Designing a nanobody against a Haemophilus influenzae epimerase

The target was the putative N-acetylmannosamine-6-phosphate 2-epimerase from Haemophilus influenzae.

Target sequence: MSKLSYQEVLSQIQYGLISSCQPVDDGPMDKPEIVSAMAQASVMGGRSGLRIEGVDNLKATRPFVNVPIIGIVKRDLPDSPVRITPFLQDIEDLANAGADIIAVDGTSRPRPVDIESAVKKIHEMGCLAMADCSNLEEGLYCKALGFDIVGSTMSGYTGGAVPEEPDYQLVKDLKSAGCFVMAEGRYNTPELAKVAIEIGADCVTVGSALTRLEHIVSWFANSVKSAR

Starting nanobody, numbered sequentially along the chain: EVQLVESGGGVVQPGRSLRLSCAASGFTISDSEMHWVRQAPGKGLEWIGNIRKYDRTDYNPSLKSLVTISRDDSTNTLYLQMNSLRAEDTAIYYCARIIRIDDGDHGPQTVSWGKGTLVTVSS

This is the structural model for those sequences.
């Protein structure tokens, strides 16, 4: 399997769609062969990049796709709100499984491994580093540390009620500050995904609306129920 | 009404093994995401690992070869097996339950903690 160069990775994802292929945890589709099929179907549908959670899922997917893959490991930690790629070994395992980009939680919240160590490890493994941030200050800090991609991923998810709309202003602010911007979070229709690019994002990631069948079915079912 | 009660701590010599228990009440442990966390004197919390639905387990990579998490559904009890104990394993050991309310990647979580049990590894 050939590894894409740094420039090839960025050029392939810019102005494109990233499909986040993460089925509902422990659901019937939460199996490596099914995640691989979702990823392959995503490539057939839009020739974009992928976001894959879990080393086994990444290993099952890598041989069948040639697009950039953003790798993460999600861990629920009772002592930290940070879930996305919390340990250095996770970074090493993702890189060895064929990730082109490794994303970590880029928020200022308490974490088991400091973010400076994380970005350094990602680059040592020959991968691009992406920071999943919740606000501008976090994004600028991560950019200064050497993160190649800054995402709006955690905006609206670090406390309080989850907003209905994407955080358009964060995308604009990150782009104005010179970041390579991944818009992510609540871009749940083709029109909203288009808006992400129009307002300045370098690429856009969509997850639930593409690959979480249980959630998609519930959206339709709830709307149907409300007609009465 | 949710309660987690750890037991099995005490003084143990280096090189020995120890199994900690966490008796759960107010919920069904087999359907839950259950964790072990420890805190050494003067240090922050350190996540050890978890056991989830279908007996799936994950471990802190630094501890993976030293510990095993299991449960007994008939007694609603979580276990932590620790082998080849070292002085640095001296800590208060907690069990914890995580619940995600909206089943999302980003949704809020609720953590229920036990009271902890002290393990002292000492000659």

Every structure and outcome here was predicted by computation, and none was measured.

1. N50Y+R100Q+H106V was expected to hurt badly, so the starting nanobody remained the working design. In the binder's CDR3, Arg100 had formed a salt bridge with target Asp76 and rested against Arg83, whereas Gln100 offered only a hydrogen bond to Asp76. Val106 kept the histidine's contact with target Tyr157 and added Met154, while Tyr50 in CDR2 found no lasting partner. Losing the charge pair may have mattered, but that change was not tested alone.

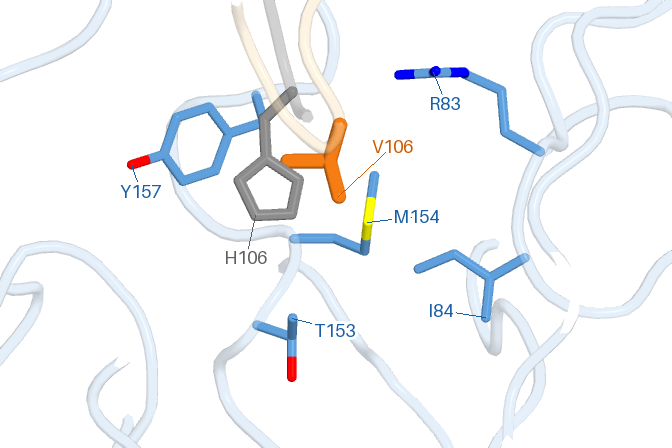
H106V, with the old side chain in gray, the new one in orange, and target residues including Met154 and Tyr157 in blue. Dashes in these pictures mark polar contacts in a single prediction; only those that persist from model to model count as bonds in the text.

2. A96D+R100D+D105R was also expected to hurt severely and was dropped. These CDR3 changes put a charge where Ala96 had touched target Pro78 and reversed the charges of Arg100 and Asp105. Arg100 had paired with target Asp76, and Asp105 with target Lys74 and Arg212. Repulsion was a plausible cause, though the nanobody could no longer be placed reliably.

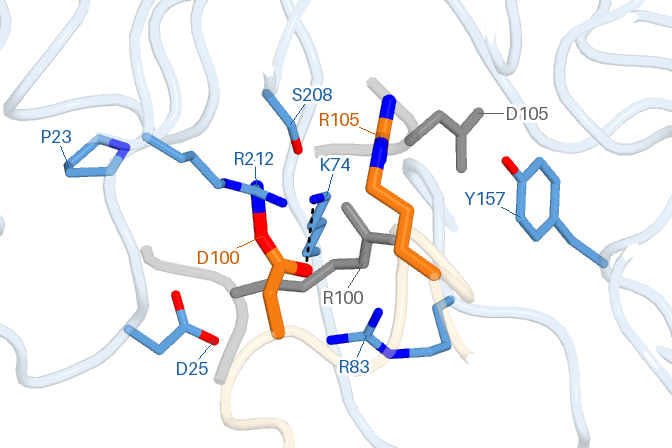
D105R and R100D near target Lys74, Arg83 and Arg212, with the old binder laid onto the new pose.

3. The pair H35W+K53Y was expected to hurt a great deal. His35 in CDR1 had sat against target Asp76 and Pro78, while Lys53 in CDR2 had only grazed target Asp26. Tryptophan may have been too large for the histidine's place, but the modelled complex was too uncertain to show this.

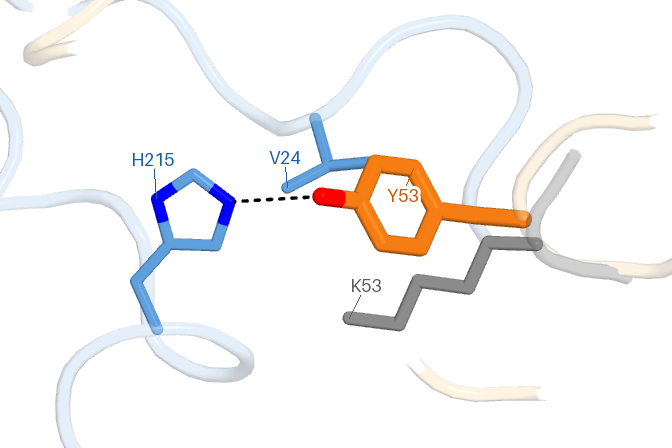
K53Y near target Val24 and His215, with the old binder superimposed on the new pose.

4. H35K+G104E was likewise expected to hurt heavily. It replaced the ring beside target Asp76 and Pro78 with a flexible, charged chain, and put an acid in CDR3 where glycine had brushed target Arg83 and Arg212. Both new charges looked complementary to those neighbours, yet no dependable binding arrangement emerged.

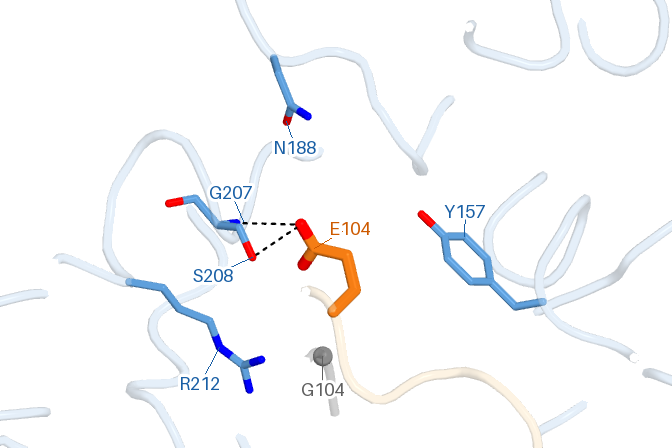
G104E near target Tyr157 and Arg212, with the old binder overlaid on the new pose.

5. Together, H35F+R56N+A96T+R100V were expected to hurt badly. The binder gave up Arg56 in CDR2, which had paired with target Asp26 and Asp30, and Arg100, the partner of target Asp76. Its His35 and Ala96, both against target Pro78, changed too. With the new placement in doubt, no single change could be blamed.

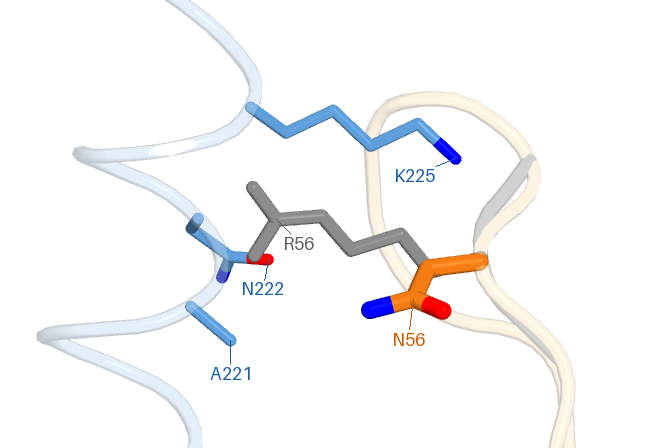
R56N near target Ala221, Asn222 and Lys225, with the old binder laid onto the new pose.

6. N50K+R56H+I98N+H106F was expected to hurt greatly, leaving the starting sequence in place. Binder Ile98 in CDR3 had covered target Asp76, Leu77 and Pro78, but the polar Asn98 scarcely reached Asp76, as did Lys50. His56 replaced the arginine's salt bridges with a hydrogen bond to target Asp26. Phe106 spread across target Ile84, Thr153, Met154 and Tyr157, though any benefit was apparently outweighed.

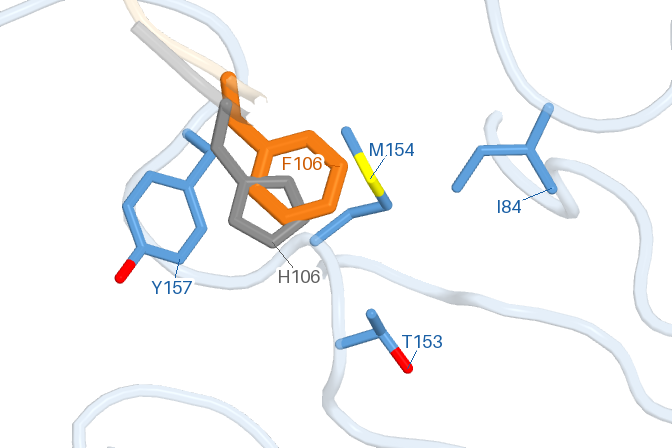
H106F among target Ile84, Thr153, Met154 and Tyr157.

7. H106Y+Q109R was expected to help, and both CDR3 changes entered the working design. Where His106 had met only target Tyr157, Tyr106 also lay against Ile84 and Met154. Gln109 had hardly engaged the target, whereas Arg109 hydrogen bonded to the backbone of its Leu77 and Ser80. A larger ring plausibly suited the mostly nonpolar patch, and arginine's long reach suited backbone oxygens, but their contributions were not separated.

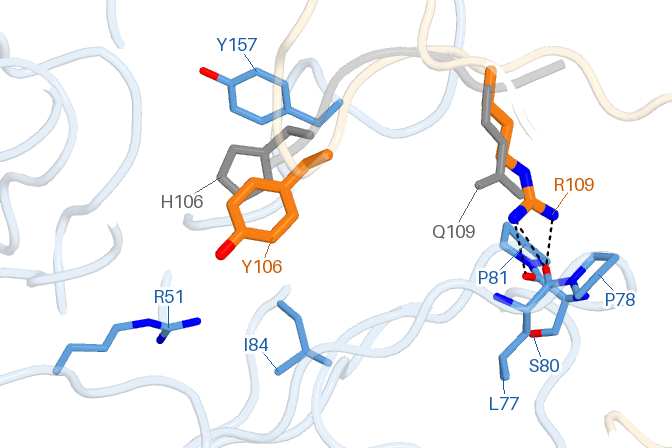
H106Y and Q109R with target Leu77, Ser80, Ile84 and Tyr157.

8. I98L+Y106H was expected to make little difference and was not kept. Binder Leu98 held on to target Asp76 but lost the isoleucine's contact with Pro78. This time His106 reached target Ile84, Met154 and Tyr157, just as tyrosine had, which suggested that ring size alone did not decide how well that patch was covered.

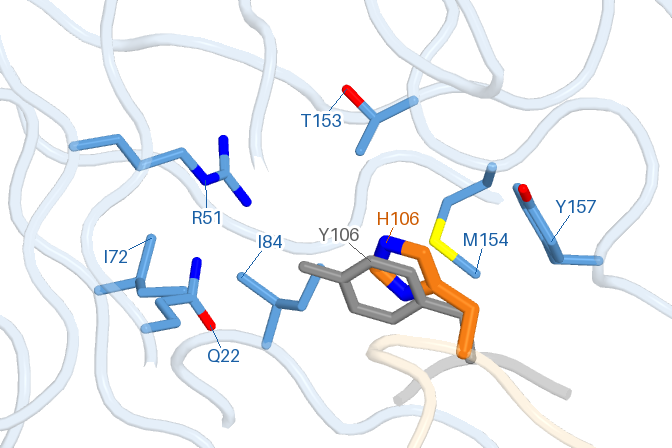
Y106H beside target Ile84, Met154 and Tyr157.

9. The changes Y54E+Y106T were expected to hurt. The short Thr106 retained target Met154 and Tyr157 but lost Ile84. In CDR2, Tyr54 had skimmed target Asp26, while Glu54 made no stable contact, perhaps because the acids repelled each other. Salt bridges from binder Arg52 to target Asp26 and from binder Asp58 to target Arg75 also disappeared.

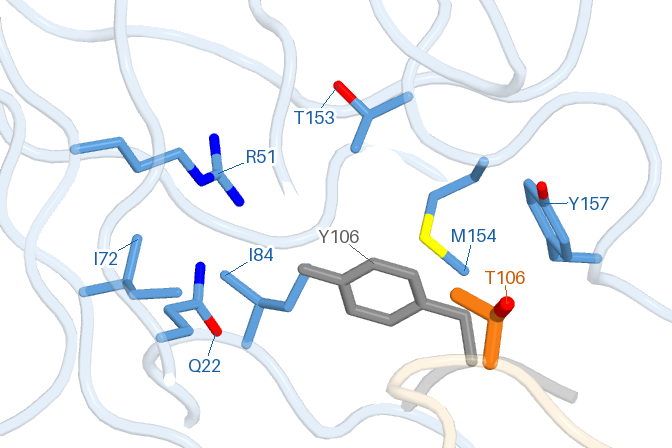
Y106T with target Ile84, Met154 and Tyr157.

10. R52D+V111F was expected to hurt as well. Reversing the charge of Arg52 in CDR2 removed its salt bridge to target Asp26. In CDR3, Phe111 added target Leu77 to the valine's contact with Pro78, but binder Glu33 and His35 came away from target Asp76. The lost charge pair, the extra bulk or both could have been responsible.

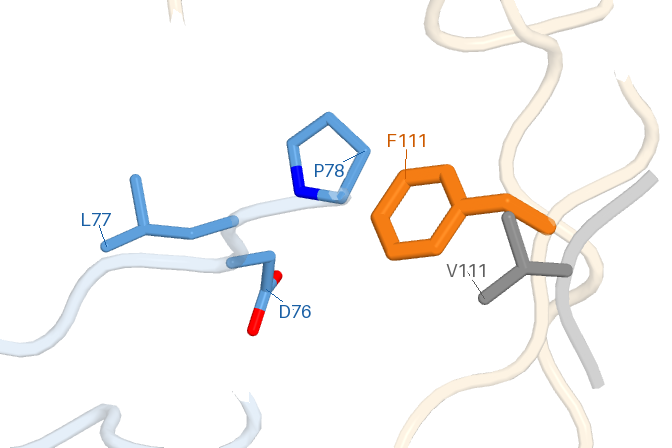
V111F next to target Asp76, Leu77 and Pro78.

11. H35W+D105Y was expected to hurt severely. Binder Asp105 had formed salt bridges with target Lys74, Arg83 and Arg212, a positive cluster that a neutral tyrosine could not balance. No credible placement was found for the variant. Tryptophan at position 35, beside target Asp76 and Pro78, had accompanied the same result in variant 3, so the damage could not be pinned on Tyr105.

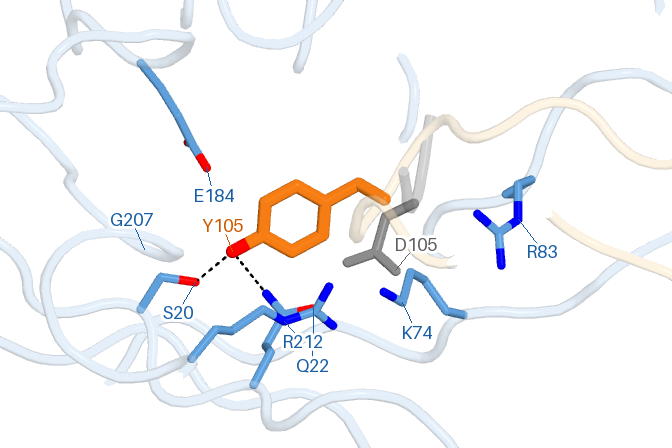
D105Y among target Lys74, Arg83, Glu184 and Arg212.

12. The combination D58W+Y106F was expected to hurt badly. Asp58 in CDR2 had made a salt bridge with target Arg75, which Trp58 only brushed, and binder Arg52 lost its pairing with target Asp26. Phe106 preserved the tyrosine's contacts and added target Lys74. That made position 58 the likelier culprit, although the missing hydroxyl at 106 could not be ruled out.

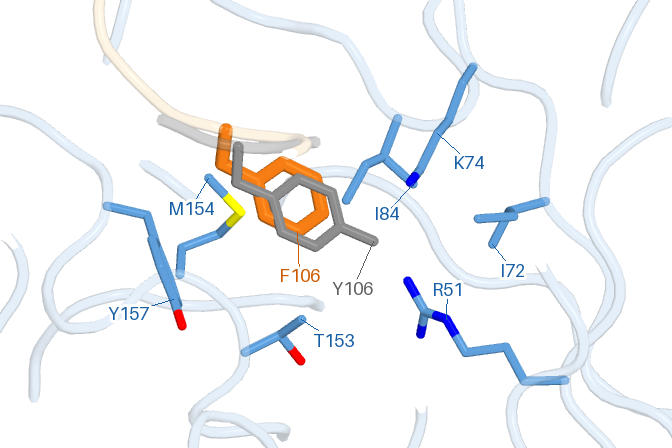
Y106F with target Lys74, Ile84, Met154 and Tyr157.

13. D55G+D102G+G104D was expected to help and joined Tyr106 and Arg109 in the working design. In CDR3, Asp104 settled against target Tyr157, where glycine had made no lasting contact, and Gly102 gave up only a faint touch on target Val162. Position 55 in CDR2 had no regular partner before or after. Binder Tyr54 gained target Asp26 as Arg56 lost it, and Tyr106 gained target Arg83. Relocating the glycines may have let the loops sit differently, but no change earned individual credit.

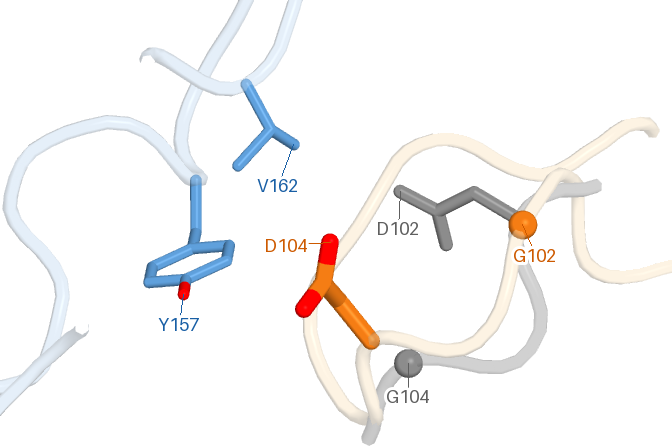
G104D and D102G near target Tyr157 and Val162.

14. R56H+A96Y+R100V+Y106Q was expected to hurt greatly and was discarded. Replacing the binder's arginines removed salt bridges to target Asp30 and Asp76. Tyr106 had spanned target Lys74, Arg83, Ile84, Met154 and Tyr157, of which Gln106 kept only Tyr157. Tyr96 gained a hydrogen bond to the backbone of target Asp76, but framework Trp47 and Asn60 left target Phe87, hinting that the nanobody had shifted.

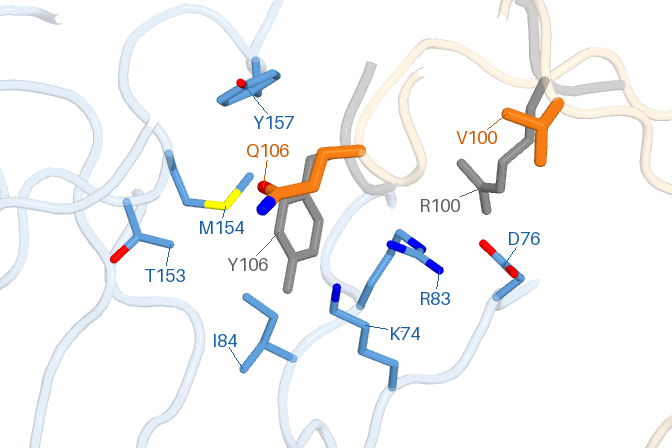
Y106Q and R100V with target Asp76, Arg83, Ile84 and Tyr157.

15. As a group, E33F+I98M+G107M+R109L were expected to hurt. Binder Leu109, with no hydrogen bond donor in its side chain, lost the arginine's bonds to target Leu77 and Ser80, and Met98 kept target Asp76 but lost Pro78. Phe33 in CDR1 replaced a like charge near Asp76 with packing, and Met107 in CDR3 reached target Val162. Those gains seemed insufficient to cover the losses.

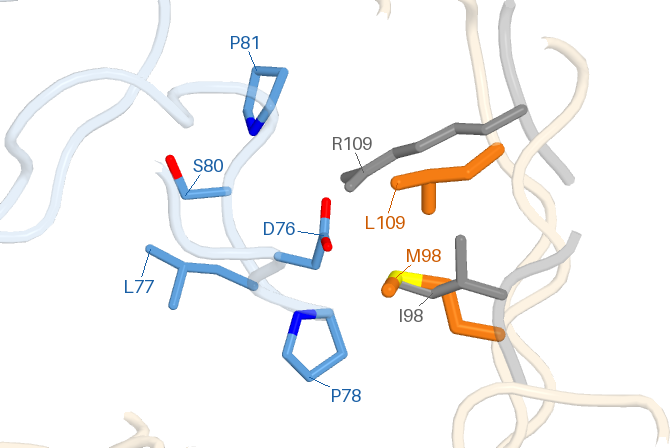
I98M and R109L beside target Asp76, Leu77, Pro78 and Ser80.

16. E33Y+D104G+Y106H was expected neither to help nor to hurt, and the working design stayed as it was. Binder Gly104 lost the aspartate's contact with target Tyr157, and His106 touched only that residue of the patch tyrosine had covered. On the other hand, Tyr33 removed the negative charge near target Asp76, and both lay against and hydrogen bonded to target Asp26. The effects may have cancelled.

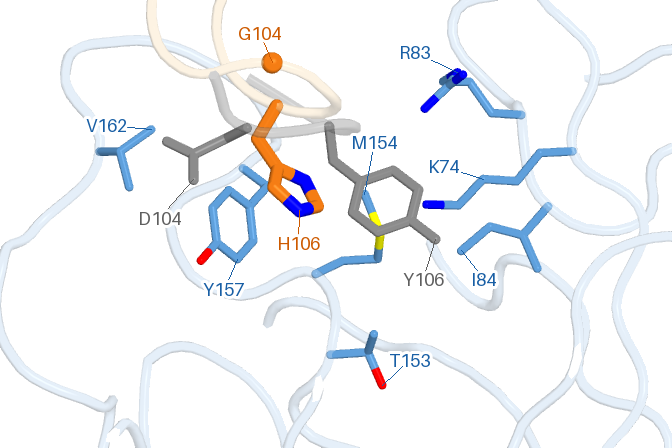
Y106H and D104G with target Ile84, Met154, Tyr157 and Val162.

17. On their own, D104G+Y106H were expected to hurt. Gly104 again lost target Tyr157, and His106 kept target Met154 and Tyr157 but not Lys74, Arg83 or Ile84. This variant differed from the previous one only at binder position 33. The comparison implied that tyrosine had served better than glutamate there, through relief of repulsion, its new contacts or both.

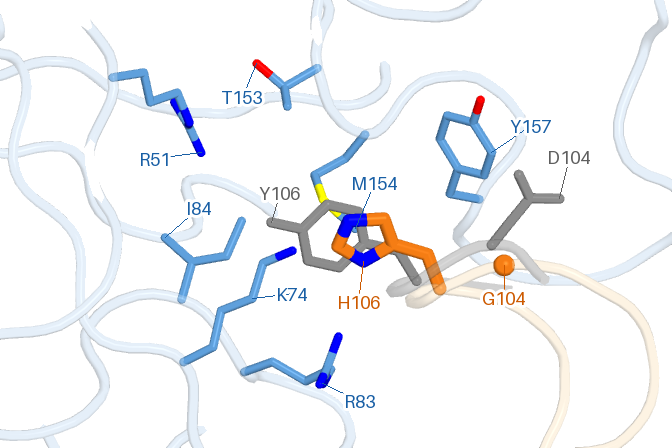
Y106H and D104G near target Lys74, Arg83, Met154 and Tyr157.

18. R52H+D58Q was expected to hurt and was set aside. Both CDR2 residues were only lightly engaged in the working design, Arg52 near target Asp25 and Asp26, and Asp58 near target Arg75. His52 stayed marginal, while Gln58 gained a hydrogen bond to the backbone of target Lys74. These contacts did not explain the result, though longer-range charge attraction may have been lost.

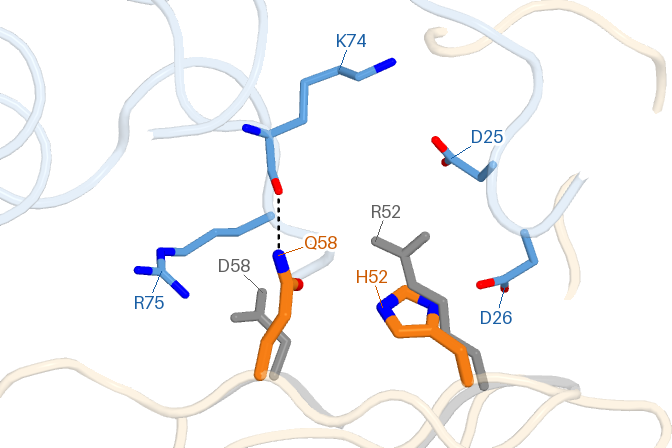
R52H and D58Q with target Asp25, Asp26, Lys74 and Arg75.

19. T28S+E33Q+I98L+I101L was expected to help and became the working design. Binder Glu33 had held a negative charge near target Asp76, whereas the similarly sized, neutral Gln33 hydrogen bonded to it and rested against it. Leu98 kept Asp76 but lost target Pro78, and positions 28 in CDR1 and 101 in CDR3 had no persistent contact either way. E33Q was the likeliest contributor, in line with variants 16 and 17, although it was not isolated.

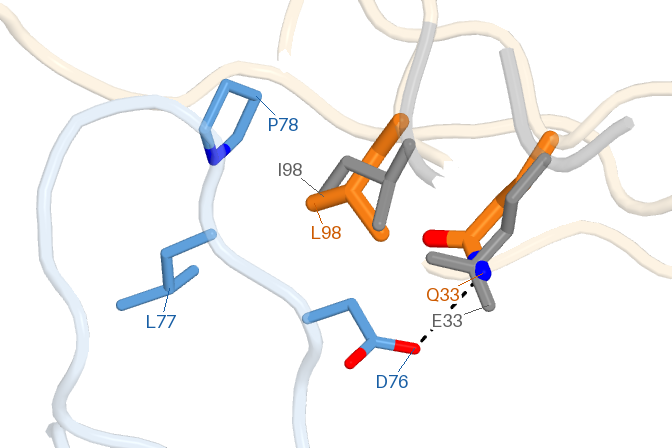
I98L and E33Q beside target Asp76, Leu77 and Pro78.

Variant 19 was the best design overall, carrying T28S+E33Q+D55G+I98L+I101L+D102G+G104D+H106Y+Q109R. Relative to the start, these changes were expected to help greatly, and the interface was modelled with confidence.

Final nanobody sequence: EVQLVESGGGVVQPGRSLRLSCAASGFSISDSQMHWVRQAPGKGLEWIGNIRKYGRTDYNPSLKSLVTISRDDSTNTLYLQMNSLRAEDTAIYYCARLIRLGDDDYGPRTVSWGKGTLVTVSS

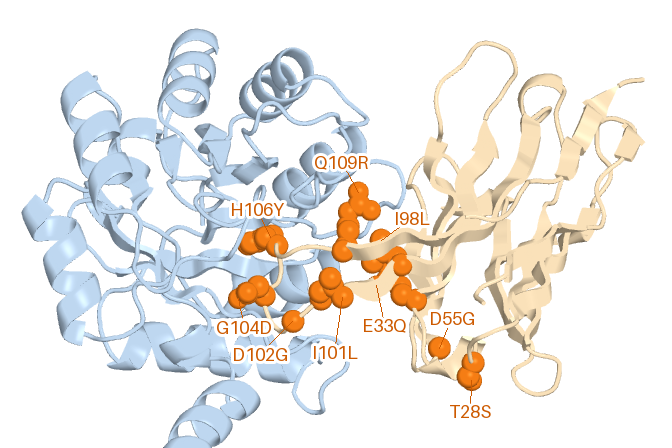
The whole final complex, with the target in pale blue, the binder in pale orange and the side chains that differ from the start as orange spheres.

The predictions favored a binder that fitted closely around the target stretch from Arg75 to Ser80. Target Pro78 was surrounded by binder His35, Val37, Trp47, Ala96, Val111 and Trp113, and framework Trp47, Asn60 and Pro61 extended the interface to target Phe87. Target Asp76 was best served by arginine at binder position 100, a neutral hydrogen bonding residue at 33, and isoleucine or leucine at 98. Arginine at 109 supplied hydrogen bonds to the neighbouring target backbone.

Elsewhere they favored matched charges and an aromatic ring. Binder Asp105 faced target Lys74 and Arg212, binder Arg52 and Arg56 faced the acidic patch around target Asp26 and Asp30, and binder Asp58 faced target Arg75. Tyrosine at 106 covered target Ile84, Met154 and Tyr157, and together with aspartate at 104 it fared better than histidine and glycine.

What the predictions disfavored had to be inferred from combined changes. Every variant that replaced binder His35 or Asp105 lost a reliable placement, and every one that replaced Arg52, Arg56, Asp58, Ala96, Arg100 or Arg109, or put a non-aromatic residue at 106, was expected to hurt. They favored keeping those residues and avoiding an acid at 33, and extra packing never made up for a removed charge partner.